# Mutations in a minibinder designed against a Rhodobacterales ATPase

Target, an ATPase from Rhodobacterales: MTRVRVLITGCSAGGKSTLLEELAHRGWATVSEPGRRVIAAERARDGDGYPWDNAERFAVACLEMAERDWQRAGDAVTFFDRGVVDAAFALRRIGRPAPGRAVLARCPYDRVILAPPWRALFEAKRDPERRHGFDEASVEFEDIAAGLAAMGQATDLLPRTTVNARADWVEKRLAAG

Starting binder: MSKLLRRFLDFKNVFAIFGSDEFYDDMAENLEKKDPDFLKAYMFYFSDDPEKREAAKEYLANPDDPALLERLRNL

This is the structural model for those sequences.
């Protein structure tokens, strides 16, 4: 089968993880978000789950894991729940040295899908007493989208619809091209 | 900006991107309560001072324990 690497990124309020779960249920190869796995590995090693000395070292660990995930992906279509560009944006967000376009030269994705902020989904999945955070998710999305555009990376916007319709949409886009 | 506040804000900003685990979800929920004890605990969680980190971890694991709260408040 033809190797295709599909990055799914965007804001945390966009239902990205639920889509990845549905794609996995349909039999697609998926790679889970690096930050959770980096945190879990640290907690398993230390027992107390203490984070790194600073946020830069954590973001670098996420970058390294995302690079390994990209390298280890098999011969078929693989969906990545965030990746190397997300780690680069995290480093930039905290004002630390971050790779630019070179990260995509080392770890190119064949397609990049952006999960937009979606207020109704954000409020349904969070405590209804929460009155902030969606604006932060929207800024996160705009920063990621602008950063990908600055890297010359074409993106597709994930529609705001049910998880099954989203997965259908993704499959149609892969078939078209 | 104090070193401790800077470290807390840097972790919060990175966890907004990569923080889809229970720790970040709990932090976001607890900080929305606008409780200065939770704010202090999360700032101490990222401190270089091991006594502050330990007090924060213990308080966050059992925030109803008045002895743990007193220890946190006195640091």
């Amino acid at each position: 089968m033809t190797r295709v690497r599909v990055l799914i990124t965007g804001c945390s309020a966009g239902g990205k993880s639920t889509l990845l779960e549905e794609l996995a249920h349909r039999g697609w190869a998926t790679v889970s978000e690096p930050g959770r796995r980096v945190i879990a590995a640290e907690r398993a090693r230390d027992g107390d789950g203490y984070p790194w000395d600073n946020a830069e070292r954590f973001a670098v660990a996420c970058l390294e894991m995302a690079e390994r995930d990209w390298q280890r992906a098999g011969d078929a279509v693989t969906f990545f729940d965030r990746g190397v560009v997300d780690a680069a944006f995290a480093l930039r967000r905290i004002g630390r040295p971050a790779p630019g376009r070179a990260v995509l030269a080392r770890c190119p994705y064949d397609r990049v899908i952006l999960a937009p902020p979606w207020r109704a989904l954000f409020e349904a999945k969070r405590d209804p007493e929460r009155r902030h955070g969606f604006d932060e998710a929207s800024v996160e999305f705009e920063d990621i989208a602008a950063g990908l555009a600055a890297m010359g990376q074409a993106t597709d916007l994930l529609p705001r619809t049910t998880v099954n319709a989203r997965a259908d949409w993704v499959e149609k886009r892969l078939a078209a091209g | 900006m104090s070193k401790l506040l800077r470290r807390f804000l840097d972790f919060k900003n990175v966890f907004a991107i990569f923080g889809s685990d229970e720790f970040y979800d709990d932090m976001a929920e607890n900080l929305e309560k606008k409780d200065p004890d939770f704010l202090k605990a999360y700032m101490f969680y990222f401190s270089d001072d091991p006594e502050k980190r330990e007090a924060a971890k213990e308080y966050l694991a059992n925030p109803d324990d008045p002895a743990l709260l007193e220890r946190l408040r006195n640091l």

All structures and outcomes here were computed by prediction, and none was measured in the laboratory.

## Isoleucine 17 to tryptophan

This variant ranked worse than the parent sequence, meaning the best design so far. In the binder's first helix, Ile17 had rested against target Ala90 and hydrogen bonded through its backbone to target Arg82. With tryptophan, no reliable binding position emerged, perhaps because the large indole ring could not be accommodated.

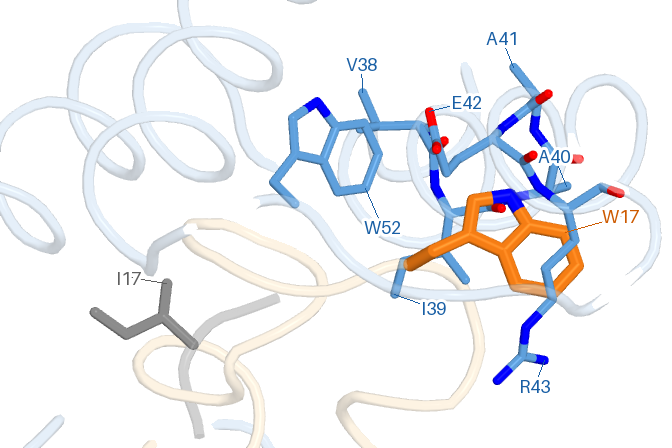
Isoleucine 17 to tryptophan, overlaid on the parent pose near target Ile39, Arg43 and Trp52, with the old side chain gray, the new one orange and target residues blue. These views use one predicted model apiece and draw its polar contacts as dashes; the description keeps to bonds found in a majority of the models.

## Phenylalanine 11 to arginine

Arginine at position 11 ranked about level with the parent sequence, which was kept. Phe11, in the first helix, had lain against target Asn54 and Ala55. The arginine found no consistent partner and the binder adopted a different pose, so the tie did not show that the two side chains could do the same job.

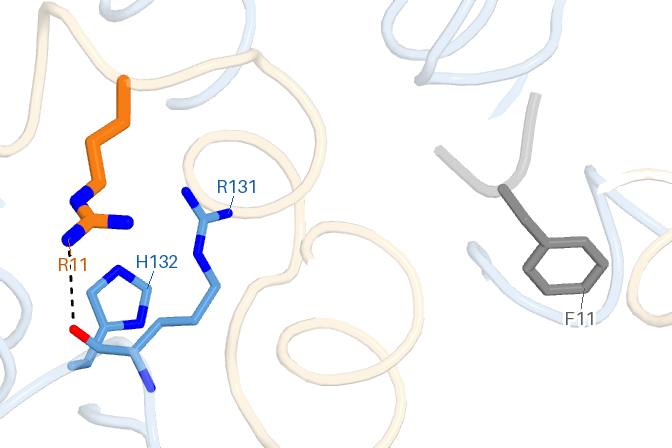
Phenylalanine 11 to arginine, with the old binder overlaid on the new pose near target Arg131 and His132.

## Phenylalanine 18 to arginine

The mutation produced a poorer predicted binder. Phe18, also in the first helix, had nestled among target Glu33, Pro34, Gly35, Cys62, Arg82, Asp86, Ala87 and Ala90. The variant could not be placed with confidence. A flexible, charged side chain was probably a poor substitute for a nonpolar ring in so enclosed a site.

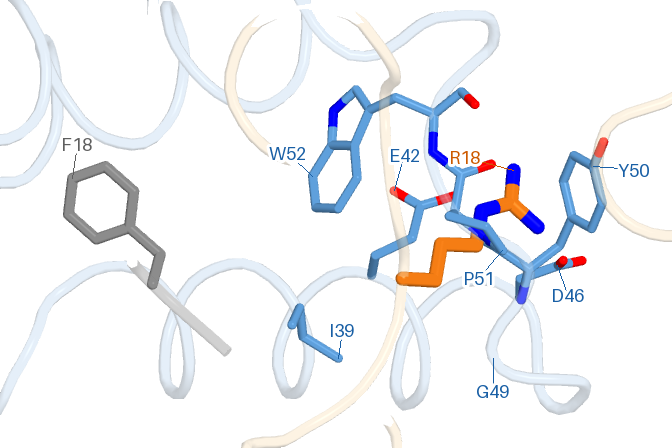
Phenylalanine 18 to arginine, overlaid on the parent pose near target Ile39, Tyr50, Pro51 and Trp52.

## Phenylalanine 11 to valine

With valine at position 11, the design ranked worse and its placement on the target became uncertain. Valine is nonpolar but short, and may have lacked the reach that let the binder's Phe11 cover target Asn54 and Ala55. The starting sequence remained the parent.

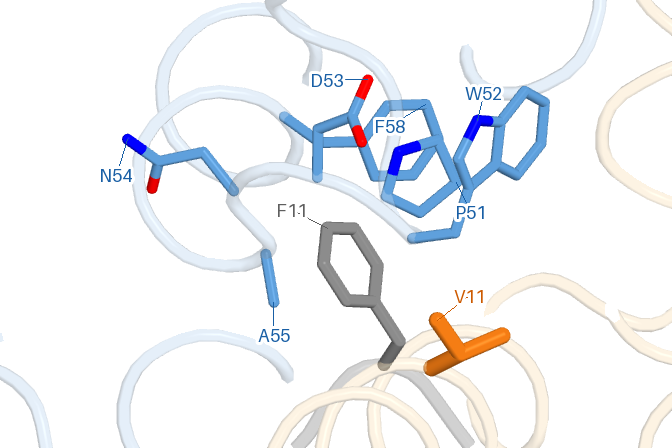
Phenylalanine 11 to valine, shown with target Trp52, Asn54, Ala55 and Phe58.

## Asparagine 30 to histidine

This variant ranked far better and became the parent sequence. Asn30, in the binder's second helix, had made no lasting contact, whereas His30 lay against target Tyr50 and Trp52. Its flat imidazole ring plausibly suited these aromatic neighbors.

The pose also shifted. Binder Arg7 gained a hydrogen bond to the backbone of target Trp52 and a salt bridge with target Asp53. Binder Phe11 moved from target Asn54 and Ala55 to Pro51, and binder Val14 left target Ile94. The benefit may therefore have extended beyond the histidine's own contacts.

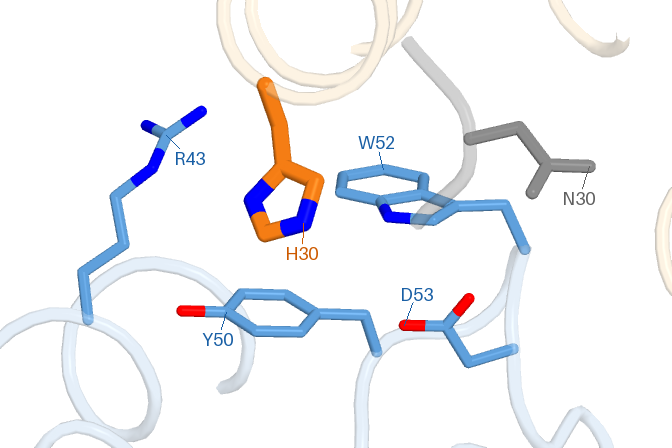
Asparagine 30 to histidine, with the old binder overlaid on the new pose near target Tyr50 and Trp52.

## Glutamate 29 to tyrosine

Introduced into the His30 parent, tyrosine gave a far poorer predicted binder. Glu29, in the second helix, had formed a salt bridge with target Arg43. A neutral, bulkier tyrosine could not reproduce that pairing, which may explain why no dependable pose was found.

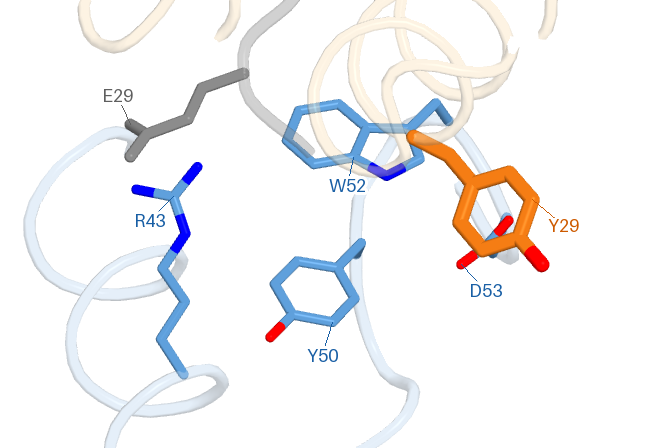
Glutamate 29 to tyrosine, overlaid on the parent pose near target Arg43, Tyr50 and Trp52.

## Methionine 27 to valine

The valine variant ranked far worse. Like methionine, it touched target Trp52 from the second helix. Elsewhere, however, binder Phe23 lost target Pro51, and binder Lys12 came close to the similarly charged target Arg93. New contacts, including binder Tyr24 with target Arg131, did not compensate. Valine, shorter and less favorable in helices, may have disturbed the surrounding fit.

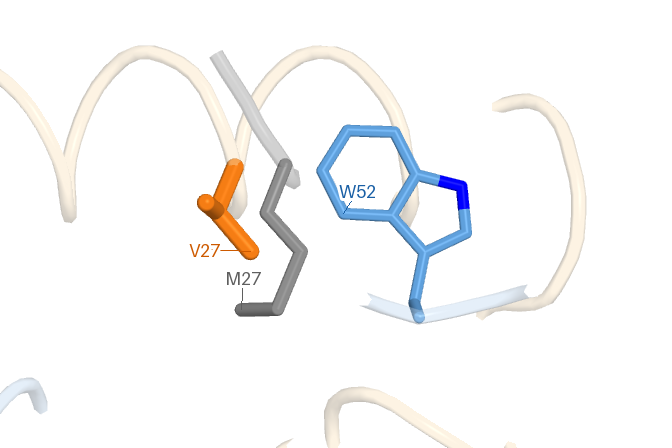
Methionine 27 to valine, shown with target Trp52.

## Phenylalanine 11 to glutamate

Glutamate here made the design a much poorer predicted binder, without a well-defined pose. In this parent, Phe11 sat against target Pro51 and Trp52. The mutation presumably removed useful ring packing while bringing a negative charge near target Asp53.

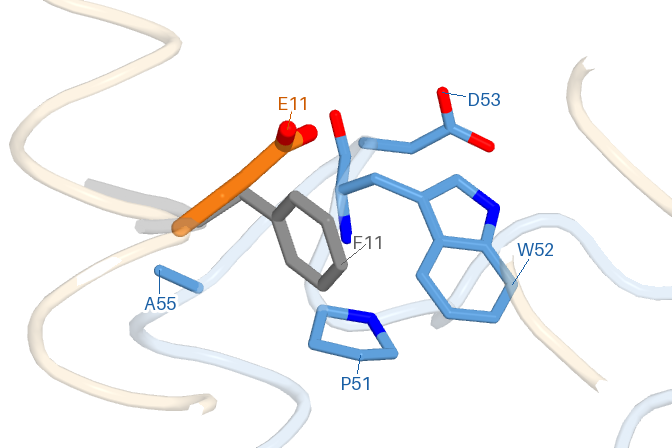
Phenylalanine 11 to glutamate, shown with target Pro51, Trp52 and Asp53.

## Tyrosine 24 to histidine

This variant ranked below the parent sequence. Both side chains lay against target Arg130 from the second helix, and binder His30 even gained a hydrogen bond to target Trp52. The contacts did not explain the decline, although tyrosine's larger, electron-rich ring may be the better partner for an arginine.

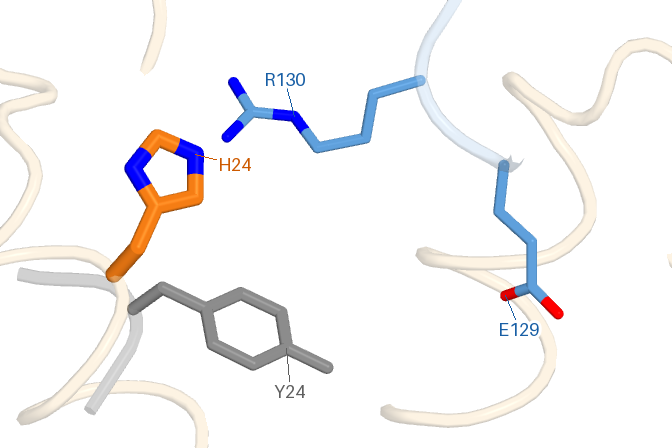
Tyrosine 24 to histidine, shown with target Glu129 and Arg130.

## Isoleucine 17 to threonine

Threonine ranked far worse than isoleucine. In this parent, Ile17 fitted against target Asp86, Phe89, Ala90 and Arg93. Thr17 kept the backbone hydrogen bond to target Arg82 and added a hydrogen bond to Arg93, but no longer reached Phe89 or Ala90. Binder Phe23 also lost target Pro51 and Phe58, while binder Glu22 approached the like-charged target Glu33. The added polar bond apparently could not replace nonpolar packing.

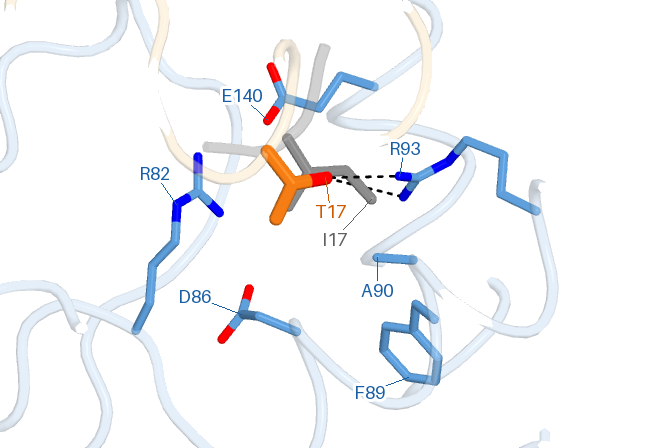
Isoleucine 17 to threonine, shown with target Arg82, Asp86, Phe89, Ala90 and Arg93.

## Glutamate 22 to leucine

The leucine variant was a poorer predicted binder. At the start of the second helix, either side chain leaned on target Arg36, but the variant lost the contact between binder Phe46 and target His132. Glutamate's negative charge may have been useful beside the arginine even without a salt bridge.

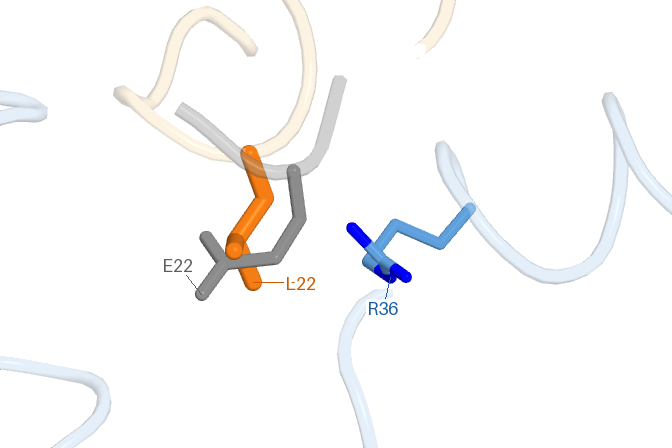
Glutamate 22 to leucine, shown with target Arg36.

## Glutamate 22 to tryptophan

Tryptophan also ranked worse. Whereas Glu22 had touched only target Arg36, Trp22 spread across target Glu33, Gly35, Arg36 and Ile39 and hydrogen bonded to Glu33. Broader contact thus brought no advantage. As with leucine, removal of the negative charge was a possible cause.

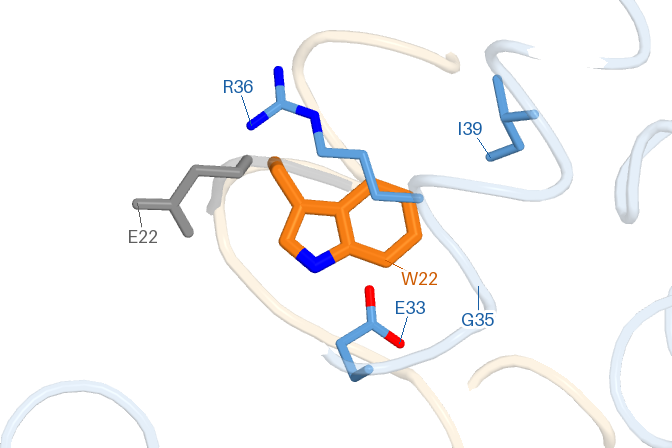
Glutamate 22 to tryptophan, shown with target Glu33, Gly35, Arg36 and Ile39.

## Tyrosine 42 to tryptophan

This mutation gave a better predicted binder and was carried forward with His30 as the new parent sequence. Tyr42, in the third helix, had no stable contact with the target. Trp42 hydrogen bonded to the backbone of target Arg130, presumably through its indole NH. The backbone of binder Asp21 also bonded to Arg130, binder Phe46 met target Arg131, and binder Ala16 met target Glu140. The tryptophan appeared to help secure the target loop containing Arg130.

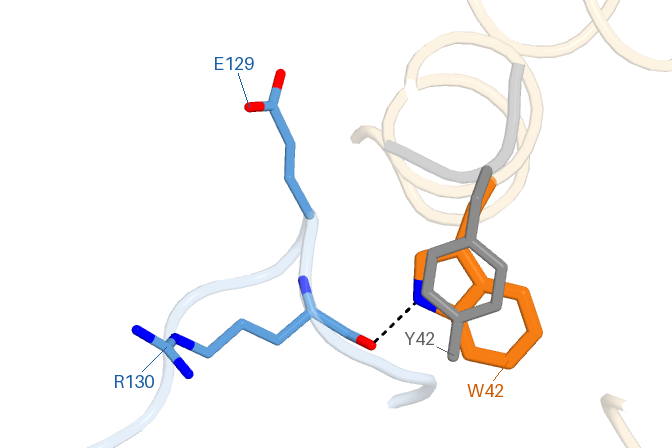
Tyrosine 42 to tryptophan, shown with target Glu129 and Arg130.

## Tyrosine 24 to aspartate

Against the new parent, aspartate ranked worse. It only grazed target Arg130, on which Tyr24 had rested. Binder Trp42 lost its hydrogen bond to that residue's backbone, and binder Asp48 lost target Pro128. Together with the histidine result, this suggested that a large ring mattered more here than a complementary charge.

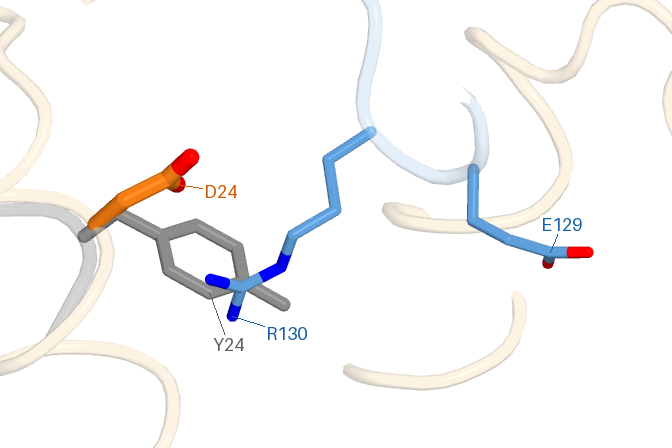
Tyrosine 24 to aspartate, shown with target Glu129 and Arg130.

## Phenylalanine 15 to tyrosine

The ranking was essentially unchanged, and phenylalanine was retained. In the first helix, Phe15 had lain against target Arg131, whereas Tyr15 hydrogen bonded to the backbone of target Arg130. Binder Lys12 gained a salt bridge with target Glu136, but binder Lys52 lost one with target Glu129, and binder Ile17 left target Phe89. Gains and losses seemed to cancel.

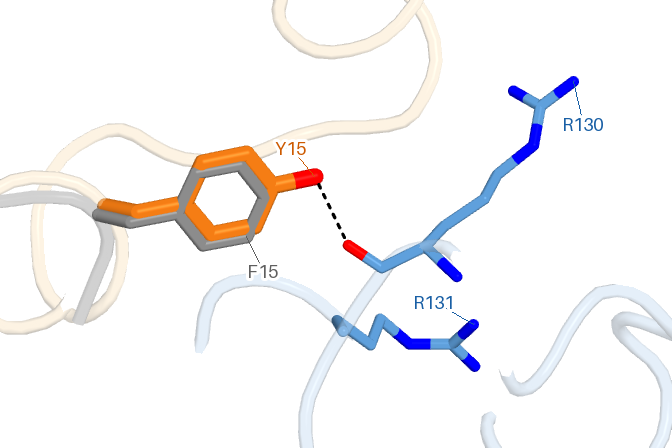
Phenylalanine 15 to tyrosine, shown with target Arg130 and Arg131.

## Isoleucine 17 to alanine

Alanine made a poorer predicted binder. The backbone hydrogen bond to target Arg82 survived, but Ile17's packing against target Asp86, Phe89, Ala90, Arg93 and Ile144 disappeared. Binder Asn13 also lost hydrogen bonds to target Arg93. Taken with tryptophan and threonine, the result pointed to a site suited to a medium-sized nonpolar side chain.

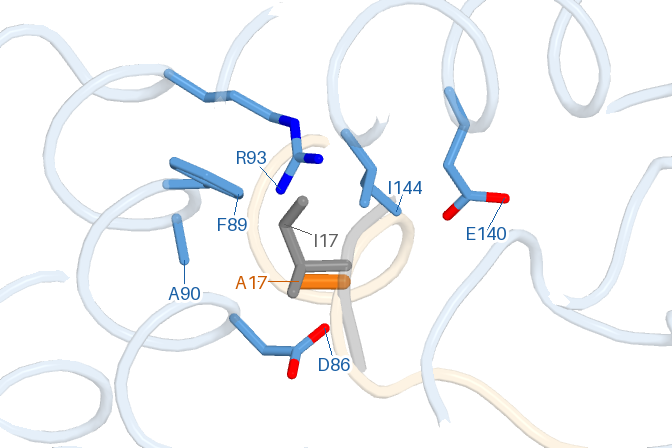
Isoleucine 17 to alanine, shown with target Asp86, Phe89, Ala90, Arg93 and Ile144.

## Aspartate 25 to glutamine

This variant ranked about the same as the parent sequence and was not adopted. Asp25, in the second helix, had formed a salt bridge with target Arg130, which the neutral glutamine merely brushed. Binder Asp21 lost its backbone bond to Arg130, while binder Phe46 gained contact with target Glu129. The salt bridge appeared dispensable, perhaps because other binder residues held the same arginine.

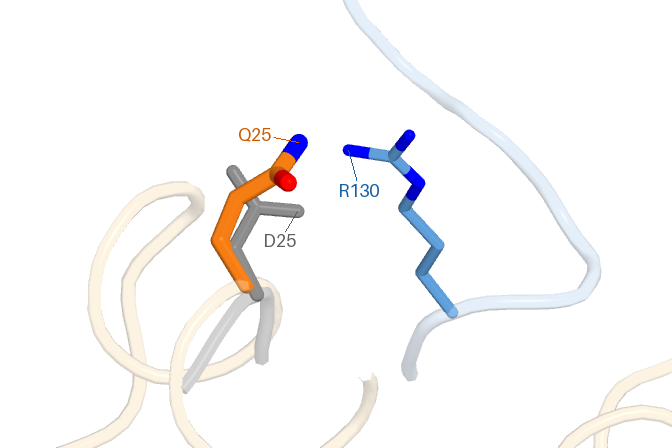
Aspartate 25 to glutamine, shown with target Arg130.

## Phenylalanine 23 to tryptophan

The variant ranked worse. From the second helix, Trp23 kept phenylalanine's contacts with target Gly35, Ile39, Pro51 and Phe58 and added Arg36. However, binder Asn13 lost a hydrogen bond to the backbone of target Arg93, binder Ile17 left target Ile144, and binder Asp26 left target Ile39. The larger ring may have nudged these parts of the interface apart.

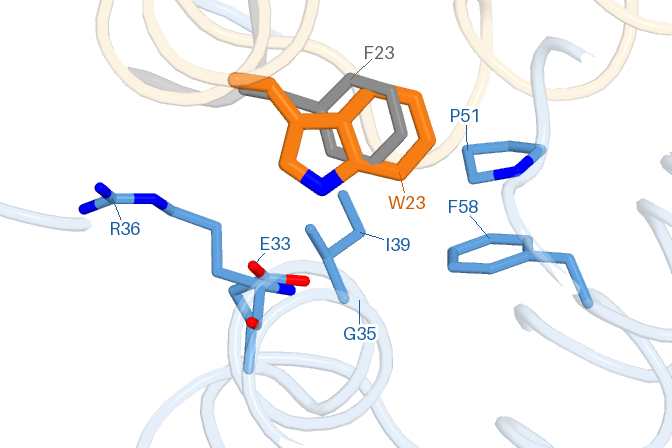
Phenylalanine 23 to tryptophan, shown with target Gly35, Arg36, Ile39, Pro51 and Phe58.

## The final design and the target's preferences

The best design combined asparagine 30 to histidine with tyrosine 42 to tryptophan. It ranked far better than the starting binder, and its interface was predicted with confidence.

Final binder: MSKLLRRFLDFKNVFAIFGSDEFYDDMAEHLEKKDPDFLKAWMFYFSDDPEKREAAKEYLANPDDPALLERLRNL

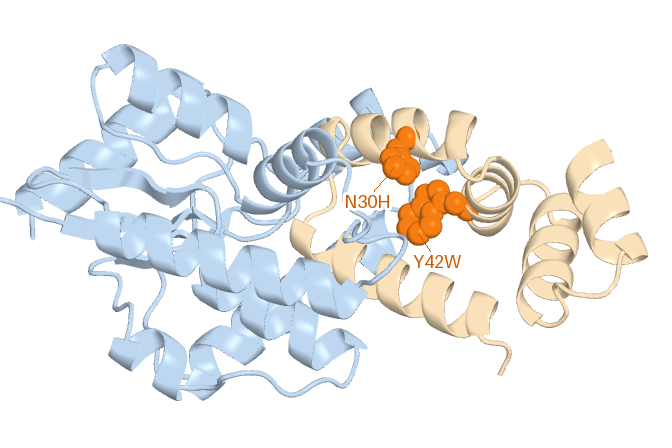
The whole final complex, with the target pale blue, the binder pale orange and the side chains that differ from the start as orange spheres.

The predictions favored a closely fitted nonpolar center, with binder Ile17 against target Phe89, Ala90 and Ile144, binder Phe18 against target Pro34, Phe58 and Cys62, and binder Phe23 against target Ile39, Pro51 and Phe58. Around the target loop containing Tyr50, Pro51 and Trp52, they favored rings at binder positions 11 and 30 and a long methionine at 27. Arginine had tied at position 11 only in the starting sequence and in another pose.

At target Arg130, the preferred binder residues were a large aromatic, Tyr24, and a hydrogen bond donor, Trp42. Positions 15 and 25 tolerated tyrosine and glutamine, respectively. Glutamate was favored at binder position 22, beside target Arg36, and at 29, where it had paired with target Arg43 when tested.

The predictions argued against shrinking or enlarging well-fitted side chains, putting polar or charged groups in the nonpolar center, and trading those glutamates for uncharged bulk. Extra contacts alone did not make a better predicted binder. Both gains came from positions that had not been engaging the target, where a new ring reached it and the binder tightened its contacts with the same loop.